User: What is the target, and where does the binder sit?

Reply: It is a bacterial 3-oxoacyl-[acyl-carrier-protein] reductase, an enzyme of fatty acid synthesis. A helical minibinder of 68 residues lies across a site made of several loops and helices. All structures and outcomes here are computed, with no experiment behind them.

User: The target sequence is MWVDLHRKVALVTGASRGIGRAIARALAGAGAAVAVNYKESESAAKETIREIEERGGTAVLWQADVRDGEAVRAMVEGIVDRFGRLDILVNNAGIIRDALLLQMPEDDWEAVLATNLIGVYRCAKAAAKYMMLQKWGRIISISSVAAWRGNRGQCHYAAAKGGVNAFTRALAAELAPKGITVNAIAPGLIVTDMTRGLLPFAEGVIRDRIAMRRAGTPEDVAPLAVFLASEQAAYITGQVITVDGGMF

The starting binder is MEEVLEYFRELIEQFEILPEYAEEIMEAIEKAVKKMADRGLSDEEIITEVSPYWPYKVEQYAKDGPYR

The two are predicted to dock like this:
């Protein structure tokens, strides 16, 4: 099956590295113009741009913290001003601040929900404005298997990702009559170049809990995002799809 | 960078990671943290990149882990 995203414009939040970078590269490789969002690491985000441009793709850099409603509105407006449209939103920006409940700082609880859940709402709201006018859109949020697995120290992270799953289902029902699909991807254990040295810590889980007996990579996740962004995925909405090597 | 390492030292204590593994865990974390800091990642980004492995450390190396 061939996916063609030429003439589509995508925003990928948190696209300077990891899953977000892989999705940005894959969308650009399918022909989309990609806005690469980052919060702090400009040099890493420029690396994502360079990788896209070396392959003949189109990408632009956009700094914004997804917790900041004005910055998000300005980012989406700037993308539309530059490219004339916004078709694909990938909500990937997120943070992790693990702590057991009784030792969890209030600021960490608030930061995790503000980025991982409220940031998704803010980006979706800003993008949906234009997608509704276009009567075409794809909203794809990166959730996590942590929304189902009870991990010690992750009450706030799991609450946020569970909220993303529920938000996805509700928004999908609301926007479907407008030709907009809304889905989530829930990755399992994903290893990056930066974290490969930490794999031994997960050896038992890989052996005992992942049916495919390996950790995934960002490149295991990105193809699903590209497919969900395509015309071929027009009847897929309201779904939370795990990419976890059979872990659940 | 030192604030990131202290964050993970506090997690080791909080989650009661068995002492015989704590030094090895911190050595691996320190290597990963240094690599990421050299690449320009912020403290928040480094914590976010390293943390997905933490639940598995708890399962394997903590006093109350399911493999005890």

Each candidate is compared with the parent, the best design so far. Should F15L/E49N/Y53Q bind worse than the start?

Reply: Yes, it is predicted to bind worse. In helix 3, binder E49 loses its salt bridge to target R17, and Q53 gives up the tyrosine's packing against target L189, T195, L198 and L199. In helix 1, L15 no longer reaches target L100. Any of these losses could contribute.

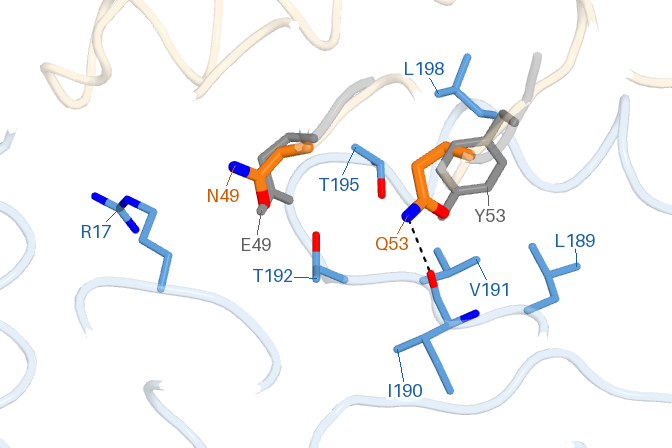
Binder Y53Q and E49N near target R17, L189, T195 and L198, with old side chains gray, new ones orange and target residues blue. Only one of the repeated predictions is pictured each time, with dashes for its possible hydrogen bonds; the text follows the consensus of the predictions, so the two can differ.

User: Is I47A a stronger binder?

Reply: No, it is predicted to be weaker. Binder I47, in helix 3, rests against target R97, whereas alanine only grazes target I96. A methyl group is probably too short to cover the arginine's hydrocarbon stem.

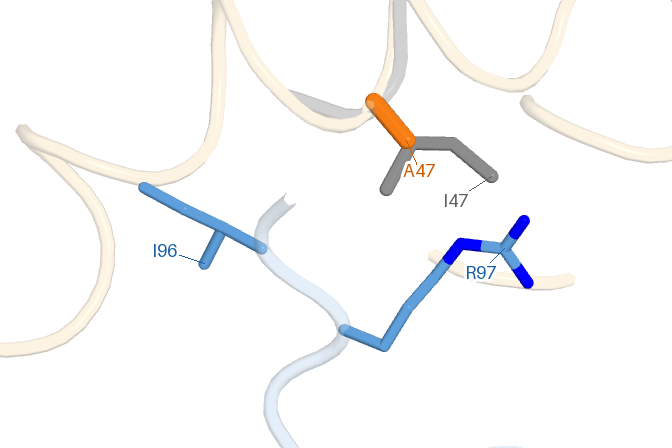
Binder I47A beside target I96 and R97.

User: Is K35R/E49D/Y67A favourable for binding?

Reply: It is neutral in the predictions, so the parent stays. Binder D49 keeps the salt bridge to target R17, suggesting that either acid serves. In helix 2, R35 moves a backbone hydrogen bond from target D193 to M194. Binder Y67 has little contact to lose.

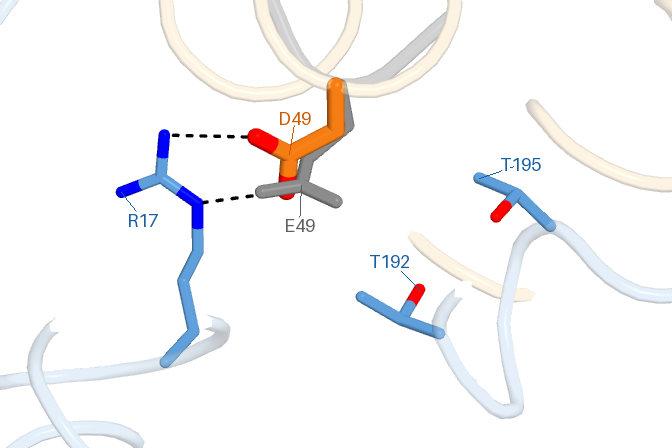
Binder E49D near target R17, T192 and T195.

User: Should I29L/E49K/V58L bind worse than the parent?

Reply: Yes, far worse in the model. Binder K49 meets target T195, but replaces the acid paired with target R17 with a positive charge, a plausible cause. Binder L58 also loses the valine's contact with target R152, while position 29 skims target L198 either way.

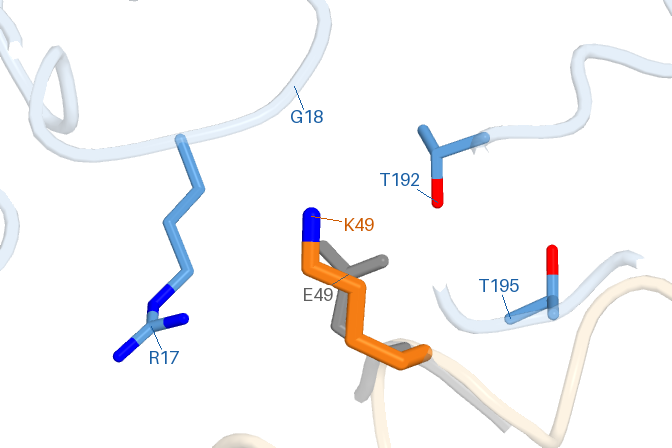
Binder E49K near target R17 and T195.

User: Does Q14R/P52T/Q60L make a stronger binder?

Reply: Yes, it is predicted to be stronger and becomes the parent. Binder L60, in helix 3, settles against target A202, G204 and V205, a nonpolar patch that glutamine hardly engages. That may outweigh R14 retaining only target Q103 and T52 loosening contact with target I96, but no substitution is isolated.

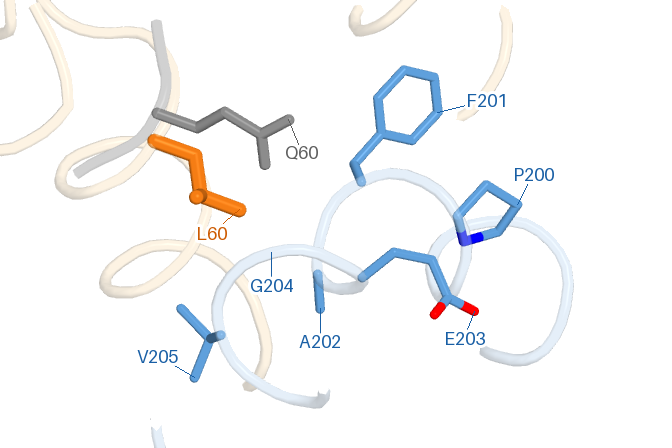
Binder Q60L beside target A202, G204 and V205.

User: Would A32V/Y53H/A62S be a favourable change?

Reply: Yes, the prediction is favourable, and all three carry forward. In helix 2, binder V32 covers target G197 as well as L198. Binder H53 keeps most of the tyrosine's packing and hydrogen bonds to the backbone of target I190. In the loop after helix 3, S62 adds a hydrogen bond to target R152. Their separate shares are unknown.

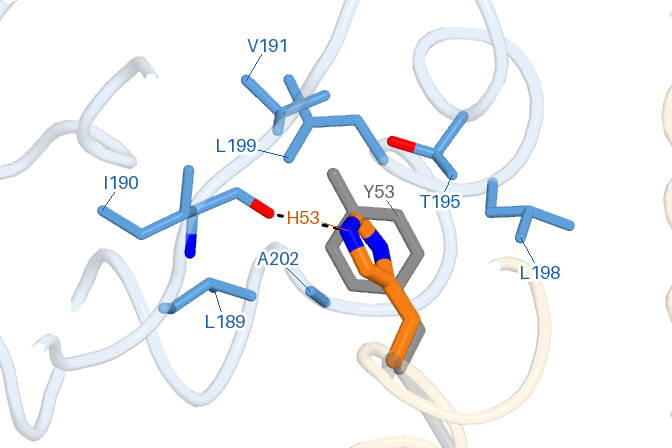
Binder Y53H among target L189, I190, V191, T195 and L198.

User: Do you expect R14Q/H53Y/Y56F to bind worse than the parent?

Reply: Yes, I expect worse binding. Binder Q14 regains target L100, and Y53 packs more widely but lacks the bond to target I190. In helix 3, F56 loses the tyrosine's hold on target R149, L189 and V205. Its missing hydroxyl may matter, though the two reversions cloud that reading.

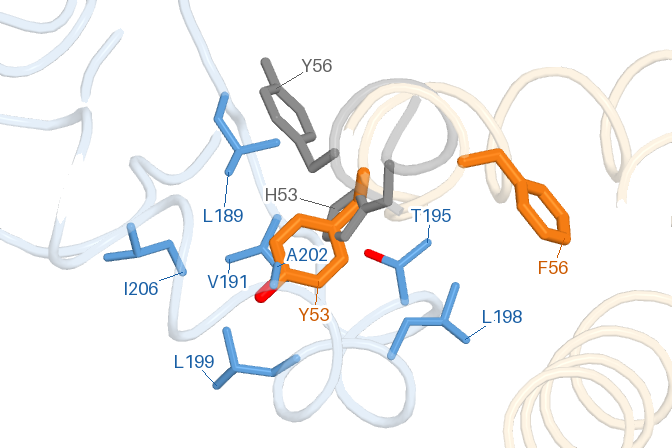
Binder H53Y and Y56F near target L189, T195, L198 and A202.

User: Is the V32M candidate a stronger binder?

Reply: No, it is predicted to be far weaker. Methionine keeps target G197 and L198 and adds T195, but binder A28 loses target F201 and binder E59 loses its salt bridge to target R149. The longer side chain may push the binder out of place.

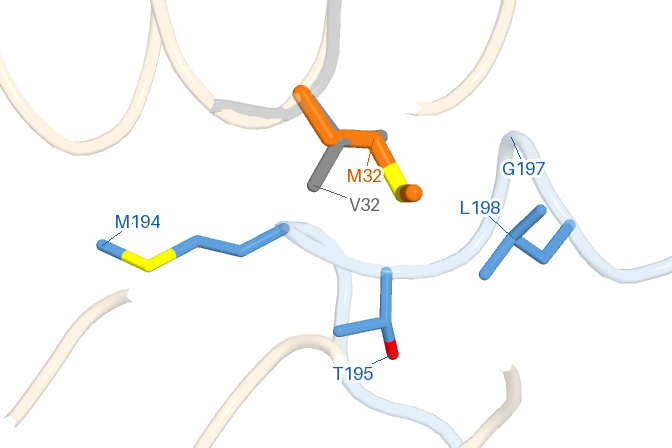
Binder V32M beside target T195, G197 and L198.

User: Is K57I favourable?

Reply: Yes, it is computed to be favourable and joins the parent. Both side chains at this helix 3 position lie against target F201, and binder H53 loses its bond to target I190, so the contacts alone don't explain the gain. Isoleucine may suit the aromatic ring better than a flexible, charged lysine.

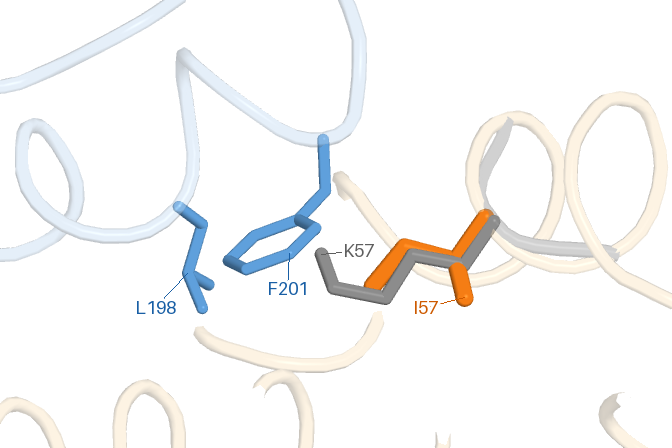
Binder K57I beside target L198 and F201.

User: Should L41I/E45Q/Y61D bind worse than the parent?

Reply: Yes, the model has it binding worse. Binder I41, in the loop before helix 3, loses target M194. Binder Q45 hydrogen bonds to target S16 and S41 but forfeits the salt bridge to R17. Binder D61 abandons the tyrosine's packing on target F201. The cost could come from any of them.

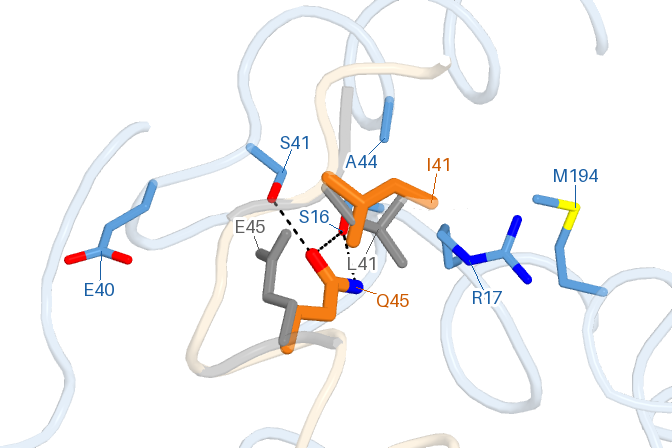
Binder E45Q and L41I near target S16, R17, S41 and M194.

User: Does S42A strengthen binding?

Reply: No, it is predicted to bind about as well, and is not kept. This binder loop residue loses its hydrogen bond to target E40, but still touches it and keeps a backbone bond to target S41. The hydroxyl appears dispensable.

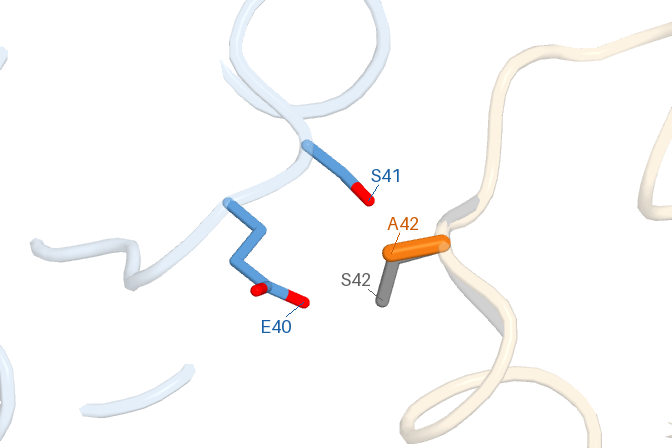
Binder S42A beside target E40 and S41.

User: Does R39K favour binding?

Reply: It is predicted to neither help nor harm, so arginine stays. Binder R39, late in helix 2, forms salt bridges with target E47 and D193 and leans on M194, but sits near the positive R21. Lysine only brushes target S43 and M194. Lost attraction and relieved repulsion may cancel.

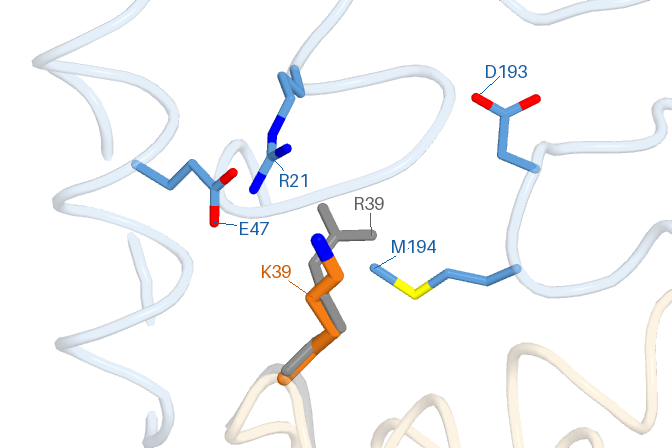
Binder R39K near target R21, E47, D193 and M194.

User: Should R14L/V32H/E59Q bind worse than the parent?

Reply: Yes, it is predicted to be far worse, and its placement is too uncertain to read contacts from. In the parent, binder R14 touches target Q103, V32 fits against target G197 and L198, and E59 pairs with target R149 and R209. Removing that negative charge or crowding position 32, as methionine may do, could be responsible.

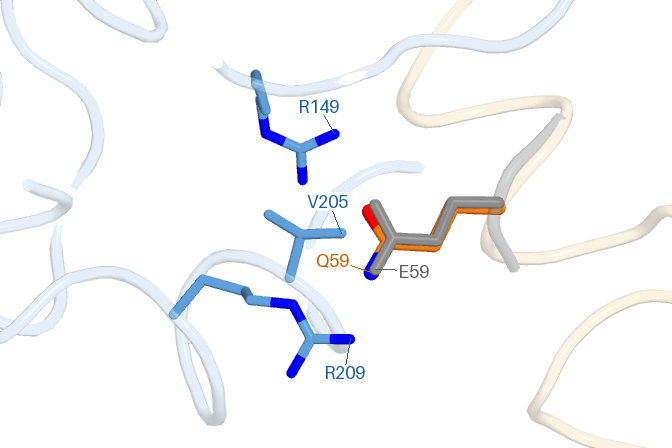
Binder E59Q near target R149, V205 and R209, with the candidate laid onto the parent's pose.

User: Is R39K/H53Y/I57F a stronger binder?

Reply: No, its predicted binding is about level, and the parent stands. Binder K39 again loses the salt bridges, Y53 hydrogen bonds to target T195, and F57 contacts target L198 as well as F201. Either ring seems workable at binder position 53 in this company, and the added contacts bring no net gain.

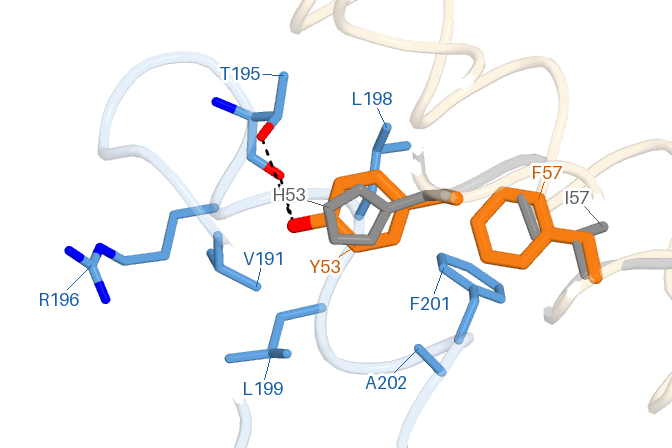
Binder H53Y and I57F near target T195, L198 and F201.

User: Is G40Y/V50W/S62Q a favourable change?

Reply: No, it is predicted to be unfavourable. Binder Y40 gains contact with target S43, W50 presses on target L198, and Q62 keeps the hydrogen bond to target R152. However, binder V32 loses target G197 and binder V58 loses target R152. The added bulk, or removing a loop glycine, may disturb the fit, but the contacts don't settle it.

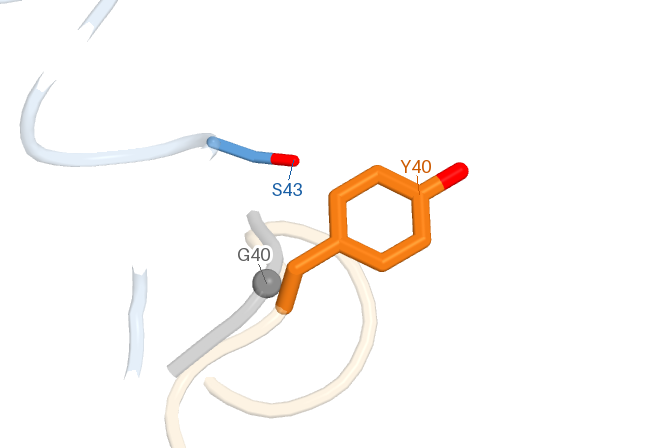
Binder G40Y beside target S43.

User: Which design is best overall?

Reply: The one carrying Q14R/A32V/P52T/Y53H/K57I/Q60L/A62S. It is predicted to bind far better than the start, with a confidently modelled interface.

Its sequence is MEEVLEYFRELIERFEILPEYAEEIMEAIEKVVKKMADRGLSDEEIITEVSTHWPYIVELYSKDGPYR

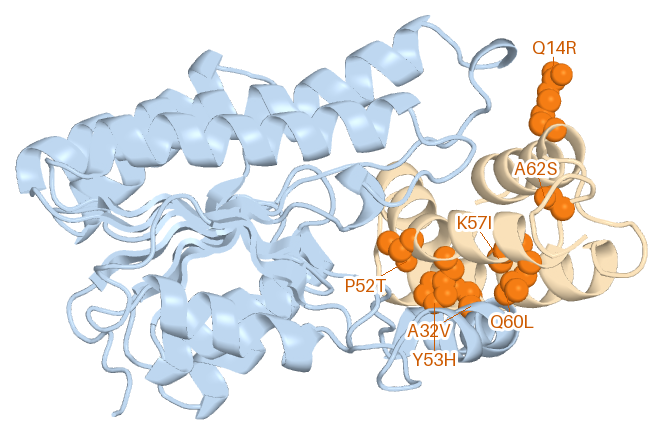
The final complex, with the target pale blue, the binder pale orange and side chains that differ from the start as orange spheres.

User: What does this target want from a binder?

Reply: The predictions favour nonpolar coverage of the target stretch from L189 to V205, mostly by binder helices 2 and 3. That means a compact valine at binder position 32, histidine or tyrosine at 53, tyrosine at 56, isoleucine at 57, leucine at 60 and tyrosine at 61. Isoleucine at binder position 47 covers target R97, while binder F15 rests on target L100.

They also favour acids facing the target's arginines: binder positions 45 and 49 against R17, and 59 against R149 and R209. Binder S62 offers a hydrogen bond to target R152, while binder positions 39 and 42 tolerate lysine and alanine respectively.

Only the preferences at 32, 47 and 57 rest on single substitutions, so the others are less certain. The predictions argue against lengthening the side chain at 32, trimming 47, neutralising or reversing those acids, and assuming that a bigger residue with more contacts improves the fit.